The target, a DUF2750 domain-containing protein from Alteromonadaceae, has this sequence: MTNKNDVIAQSDPQSRYLFFMQSAVDHQEIWILNDSDGCVMFNTDDEDCVPVWPSQEHAQAWAVDEWQDCEAKSIELKVWLERWTRGLEGDELAVVVFPNIEQEGYVMDPEELDAALRKKMNKQQSR

The starting binder is a nanobody (VHH) of 113 residues: QVQLQESGGGLVQPGGSLRLSCAASGTLSGSNYLGWYRQAPGKERELVASIFMRKSTEYAESVEGRFTISRDNVKNTLYLQMNSLKPEDTAMYYCRDEDAGSWGQGTQVTVSS

Modelled complex:
């Protein structure tokens, strides 16, 4: 990350995960990065992952070097839960949550992320 | 805002084929989830087929094996190839960008002898 004032982006994976979860529920959206072929993925030895970010700024910060032509794109949280979870499962893709510049972050199956988001939403609505 | 325009509908005999097209005013490559829906008179709009990213597809049970969804990012177009058409396939067909929730205006498909 080139912006040294971005404290959360420089934090540990669990802190970034918690921040992402809160932001996604608060703003009802999840951010991905698109290139000319669509959603950007990180390829690993075990599985391909879709990176997700809590905000446009965090996702767009990745549009440097080899990703300089990519653009951040928001997905409404409702659309994610109703459509993207199934699509990711069908493509056998995992999700990496708020990765740092070294592409490290919590890697979750789409069902795990879906369940965690729904649980977070329910806790905010119980009052 | 992406605008969607369907075409390729028409009148066809049972057993015939049609290919529907959906042209996007913006770039279709930026849309990661696209679908075709249909609405017959007196019925609710239903999902016919969807395509996620590059290859994951889903079909309504009633059309599986007969219909094929595809996309061409160079031509900026979503397609629905409909084979072995039946009178029950008669409906207004709509394309949809699932990420944006936007709809086309529809194209009529009528299967009648």
């Amino acid at each position: 990350m080139t912006n040294k004032n971005d404290v959360i982006a420089q934090s540990d994976p669990q802190s970034r995960y918690l921040f992402f979860m809160q932001s996604a529920v608060d703003h009802q959206e999840i951010w991905i990065l698109n290139d000319s072929d669509g959603c950007v993925m990180f390829n690993t030895d075990d599985e391909d992952c879709v990176p997700v970010w809590p905000s446009q700024e965090h996702a767009q910060a990745w549009a440097v070097d080899e990703w300089q032509d990519c653009e951040a794109k928001s997905i409404e949280l409702k659309v994610w839960l109703e459509r993207w979870t199934r699509g990711l499962e069908g493509d056998e893709l995992a999700v990496v949550v708020f990765p740092n510049i070294e592409q490290e972050g919590y890697v979750m199956d789409p069902e795990e992320l879906d369940a965690a988001l729904r649980k977070k939403m329910n806790k905010q609505q119980s009052r | 805002q992406v605008q969607l325009q369907e075409s390729g509908g028409g009148l066809v005999q049972p057993g015939g084929s049609l290919r529907l097209s959906c042209a996007a005013s913006g770039t279709l490559s930026g849309s990661n989830y696209l679908g075709w829906y249909r609405q017959a008179p007196g019925k609710e709009r239903e999902l016919v087929a969807s395509i996620f990213m590059r290859k994951s597809t889903e079909y309504a049970e009633s059309v599986e094996g007969r219909f094929t969804i595809s996309r061409d990012n160079v031509k900026n177009t979503l397609y629905l190839q409909m084979n072995s058409l039946k009178p029950e396939d008669t409906a207004m067909y709509y394309c949809r960008d699932e990420d944006a929730g936007s709809w086309g205006q529809g194209t009529q498909v009528t299967v009648s002898s």

The site combines a helical stretch of the target, including R83, W84, G87 and D91, with strands and loops carrying N34, C39, M41 and K73. The binder's CDR1 reaches toward target N34 and W84, CDR2 lies along the helix and beside target M41, and CDR3 offers acidic side chains to target K73 and R83. Numbering is sequential along each chain, with no antibody scheme applied.

All structures and binding effects here are computed, not measured. Each candidate carries mutations to the binder and is compared with the parent sequence, the best design so far.

Think of S29→N, in CDR1, as a neutral mutation for predicted binding. Asparagine makes the same hydrogen bond as serine to the backbone of target S36, so one small polar residue appears to stand in for another. The parent sequence stays.

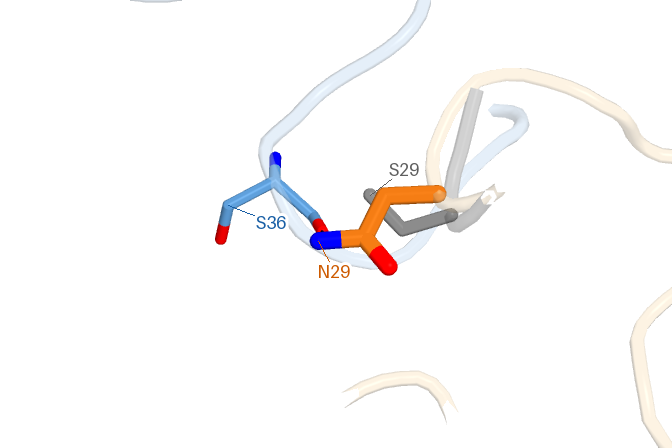
S29→N beside target S36, with the old side chain gray, the new one orange and target residues blue. These views use one predicted model apiece and draw its polar contacts as dashes; some don't hold up in repeat predictions, and the text doesn't count them.

F52→T/D99→W, applied to CDR2 and CDR3, is predicted to yield a far looser binder. In the parent sequence, F52 rests against target W84, G87 and L88, while D99 forms a salt bridge with target K73 and a hydrogen bond with W84. The candidate removes both ring and charge, but it has no reliable pose, and neither mutation can be blamed alone.

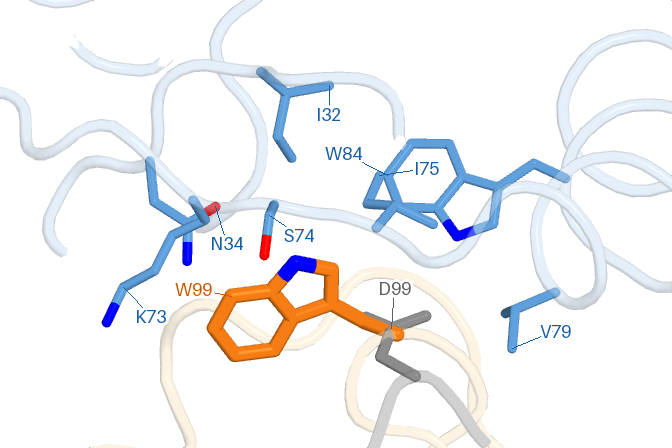
D99→W among target residues including K73, I75 and W84.

The N32→Q variant, altered in CDR1, is expected to bind more strongly. Both amides hydrogen-bond to target N34 and lie against C39 and W84, but glutamine trades a bond to the C39 backbone for one to target K73. Its extra methylene plausibly supplies the reach, and the binder's R54 also settles against target D48. This candidate becomes the parent sequence.

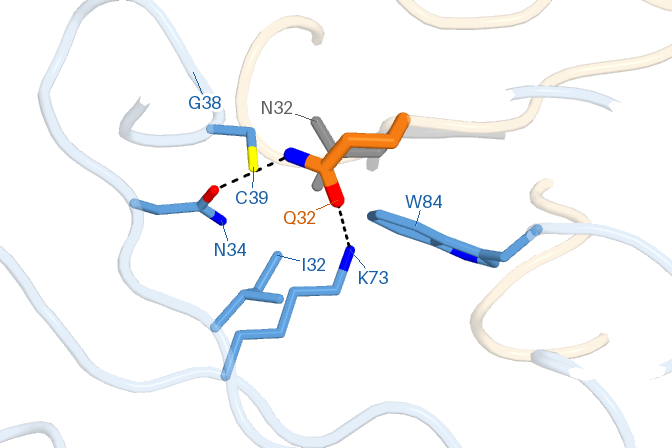
N32→Q with target N34, C39, K73 and W84.

Per the model, R96→E in CDR3 probably impairs recognition of the target. Replacing an arginine that sits near the like-charged target R83 looks attractive, yet glutamate finds no stable partner, and the binder's G30 loses its backbone bonds to target N34 and K73. R96 may help hold the loops in place, so it stays.

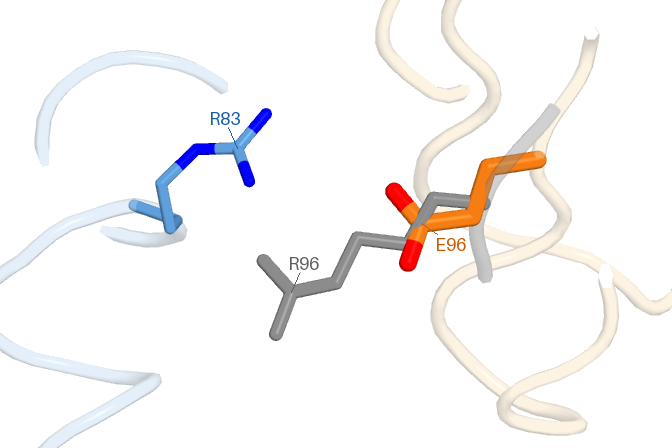
R96→E near target R83.

If the binder is given R54→Y in CDR2, it is predicted to bind much worse. In the current parent sequence, arginine forms a salt bridge with target D48 and holds D91 through packing and a backbone hydrogen bond. Tyrosine gives these up and rests only on target M41, perhaps because its rigid ring fits poorly here.

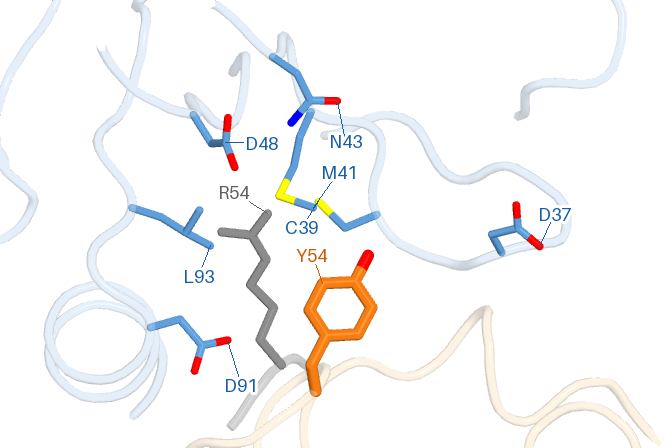
R54→Y with target residues including M41, D48 and D91.

Think of R54→F as a predicted downgrade, though a milder one. Phenylalanine also loses target D48 and leans on M41, but it preserves the packing and backbone bond to D91. Keeping that contact may be what limits the damage. Arginine remains.

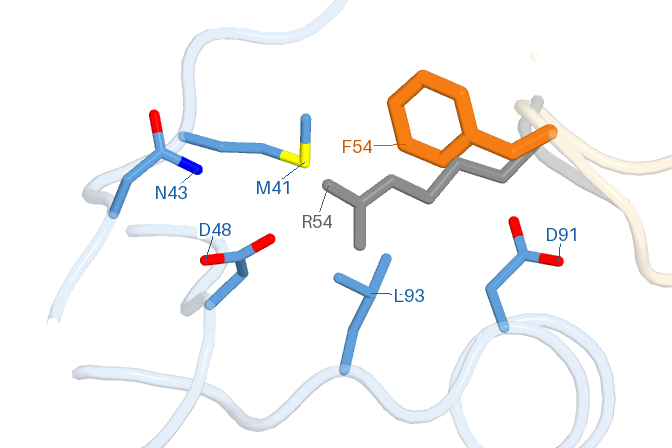
R54→F with target M41, N43, D48, D91 and L93.

Y33→D, applied to CDR1, yields a far looser binder in the prediction. Tyrosine covers target R83, W84 and G87 and hydrogen-bonds to the helix backbone. Aspartate gains a salt bridge with R83 but abandons the rest. An exposed ion pair, which competes with water, seems a poor exchange for a broad aromatic surface.

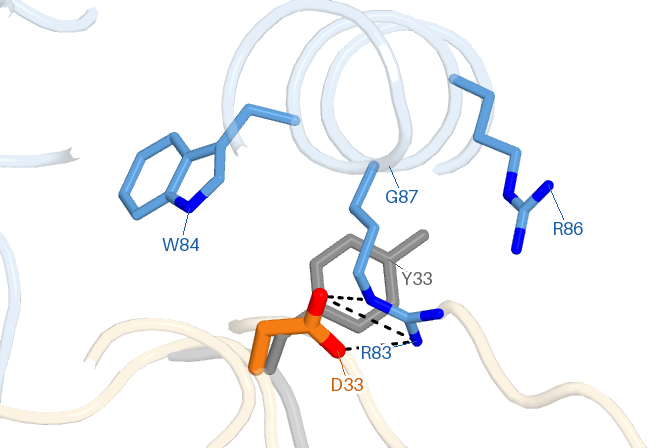
Y33→D with target R83, W84, R86 and G87.

The F52→Y variant is expected to bind much less strongly. Phenylalanine nestles among target W84, G87, L88 and D91, and adding just a hydroxyl leaves the complex without a dependable pose. The spot may lack room or a partner for that polar group, although no new contacts are available to confirm this.

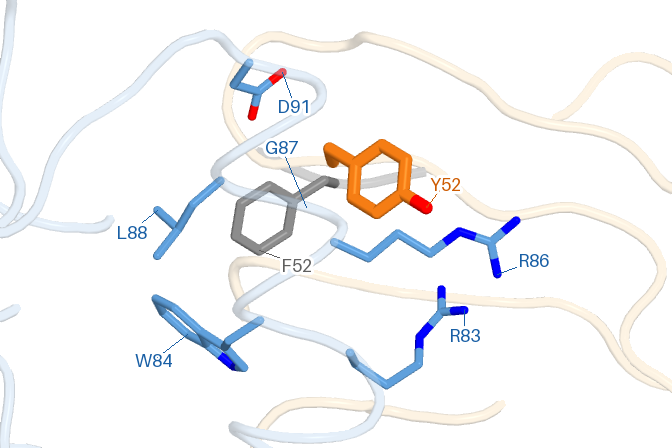
F52→Y with target residues including W84, G87, L88 and D91.

Per the model, S29→A probably enhances recognition of the target. Alanine gives up the hydrogen bond to the backbone of target S36 and keeps the contact with D37 that serine makes in this parent sequence. The bond is evidently dispensable, though the contacts do not explain the gain. A29 joins Q32 in the new parent sequence.

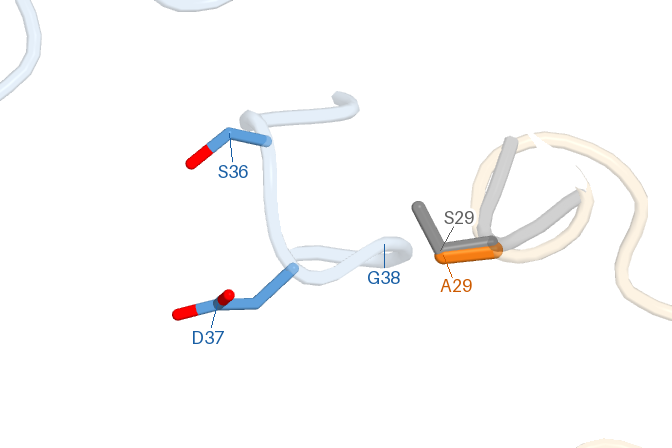
S29→A beside target S36, D37 and G38.

If the binder is given R54→K, the model expects it to bind far worse. Lysine retains the positive charge but leaves target D48 and D91 and merely grazes D37, while the binder's Q32 loses its bond to target K73. Charge alone does not appear to be what this position needs.

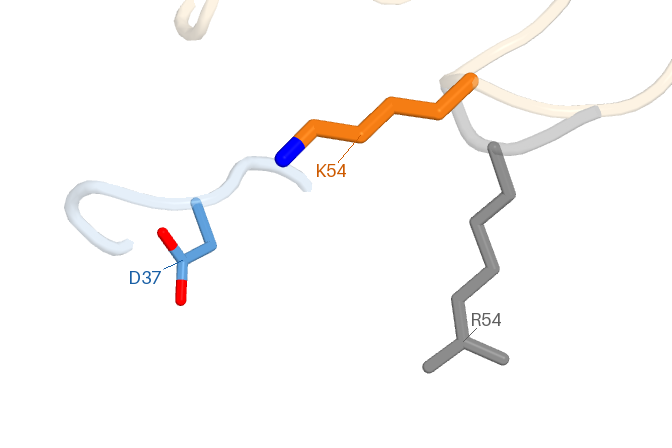
R54→K near target D37, with the old binder superimposed on the new pose.

Think of G30→Q/K55→G, in CDR1 and CDR2, as a predicted upgrade. Q30 keeps glycine's backbone bonds to target N34 and K73, and adds packing on N34 and a hydrogen bond to the D35 backbone. G55 sheds lysine's salt bridge with target E92 but retains the backbone bond to D91, and the neighboring R54 and S56 gain contact with target M41 and D91, respectively. New CDR1 contacts or a more pliable CDR2 could be responsible. Both mutations enter the parent sequence, with the credit unresolved.

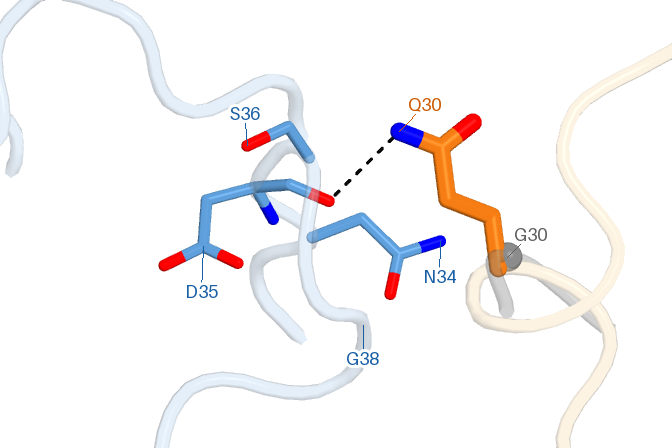
G30→Q with target N34, D35, S36 and G38.

Q32→N/E98→D, applied to CDR1 and CDR3, is computed to yield a much looser binder. Each side chain shortens by a methylene. D98 still pairs with target R83, but N32 falls back from target K73 to the C39 backbone, and the binder's Q30 also loses its bond to K73. This fits the earlier preference for glutamine at 32, although D98 may share the cost.

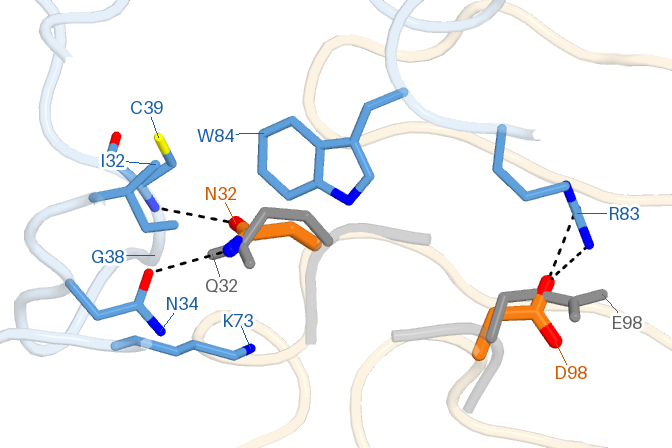
Q32→N/E98→D with target residues including N34, C39, K73 and R83.

The R54→L variant is predicted to bind about as strongly as the parent sequence, which stays unchanged. Leucine loses the salt bridge with target D48 but, like arginine in this background, lies against M41, D91 and L93 and keeps the backbone bond to D91. The parent sequences differ, but the substitutions at 54 together suggest that a snug fit beside D91 matters more than charge. Tyrosine and lysine, which lose that contact, fare worst.

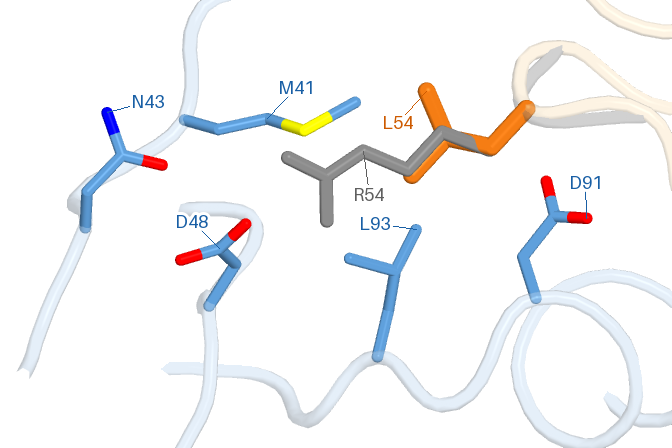
R54→L with target M41, N43, D48, D91 and L93.

Per the model, A29→L probably impairs recognition severely. Alanine touches target D37, whereas leucine makes no lasting contact with the target. Since serine and asparagine perform alike and alanine does better, the position seems to favor a small residue over a bulky hydrophobic one.

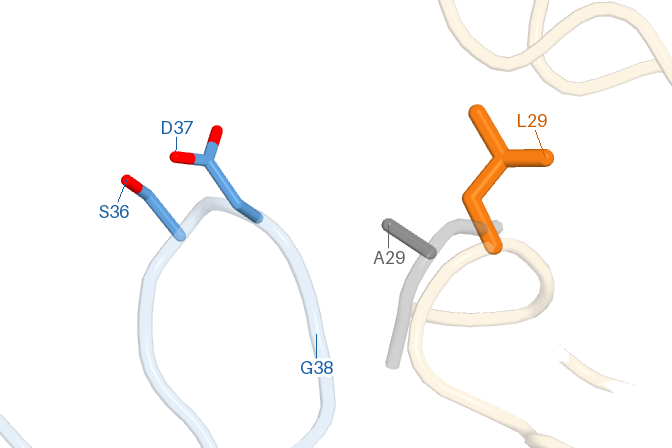
A29→L beside target S36, D37 and G38.

If the binder is given G55→Q/S56→D in CDR2, it is expected to bind much worse. Q55 preserves the backbone bond to target D91, but D56 leaves D91 and forms a salt bridge with target R83. Meanwhile, the binder's Y33 loses target W84 and G87. The new charge may pull the loop out of place, or the loop may need its glycine; this candidate cannot separate the two.

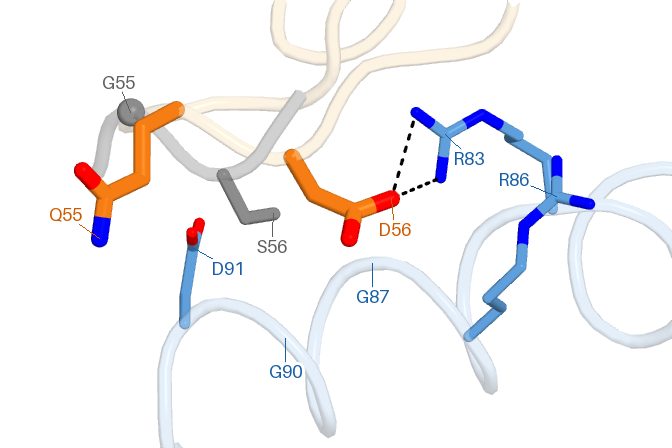
G55→Q/S56→D with target R83, R86, G87, G90 and D91.

Think of F52→S as a large predicted downgrade. Serine hydrogen-bonds to target D91 but cannot replace the ring's packing against W84, G87 and L88. The pose shifts, and the binder's A29 and Q30 lose contacts with the target loop. Together with the tyrosine result, this suggests that position 52 needs a nonpolar side chain of closely matched size.

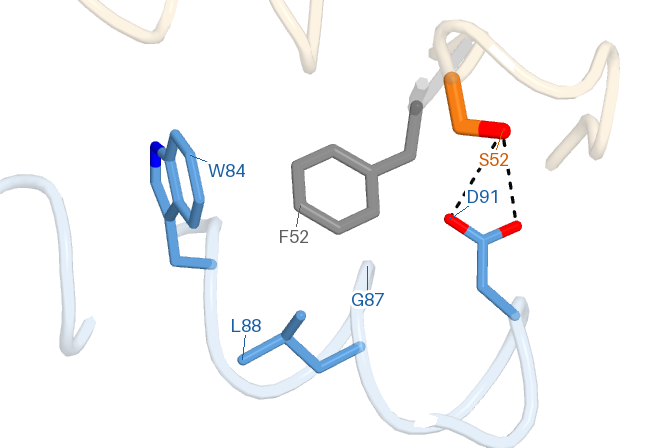
F52→S with target W84, G87, L88 and D91.

D99→N, applied to CDR3, yields a far looser binder in the model. Asparagine has nearly the shape of aspartate but no charge. The salt bridge with target K73 and the hydrogen bond to W84 vanish, leaving only glancing contacts, and the binder's Y33 loses target W84 and G87. This carboxylate appears to anchor the surrounding interface.

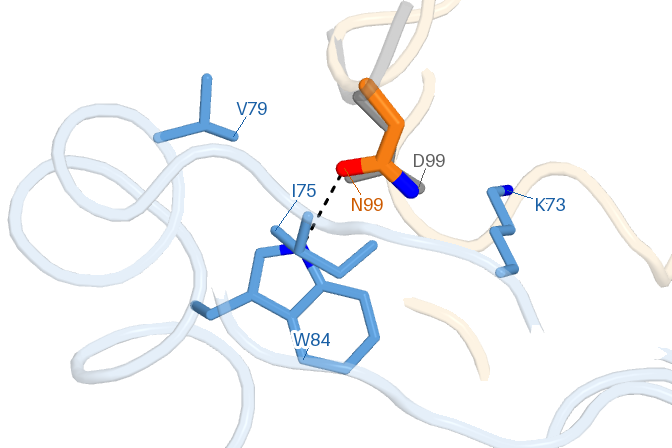
D99→N with target K73, I75, V79 and W84.

The best design carries S29→A/G30→Q/N32→Q/K55→G. It has a confidently modelled interface and is predicted to bind far better than the starting nanobody. Its sequence is: QVQLQESGGGLVQPGGSLRLSCAASGTLAQSQYLGWYRQAPGKERELVASIFMRGSTEYAESVEGRFTISRDNVKNTLYLQMNSLKPEDTAMYYCRDEDAGSWGQGTQVTVSS

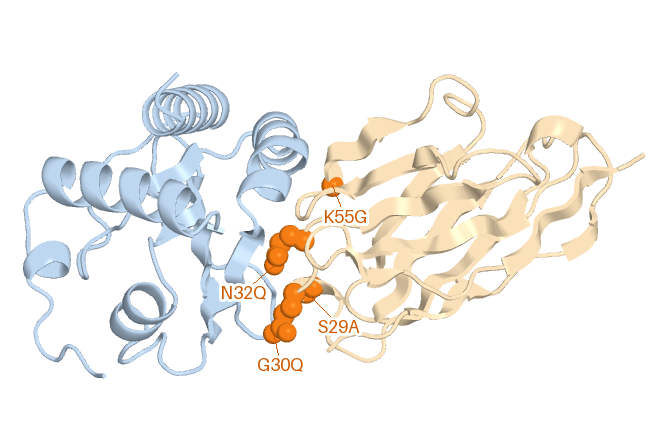
The final complex, with the target pale blue, the binder pale orange and side chains that differ from the start shown as orange spheres.

For this target, the predictions favor a binder that surrounds W84 and covers the adjoining helix, using tyrosine at binder position 33, phenylalanine at 52 and aspartate at 99 to pair with target K73. They favor glutamine at 32 to reach target N34 and K73, alanine at 29, and Q30 with G55, which are supported only as a pair. Position 54 takes arginine or leucine fitted against target M41, D91 and L93, and R96 is best retained despite its like-charged neighbor.

The predictions disfavor polar replacements for F52, loss of the charge at 99, hydrophobic bulk at 29, and aromatic rings or lysine at 54. They also discourage adding acids aimed at target R83, since even the salt bridges that form come with lost packing and weaker modelled binding.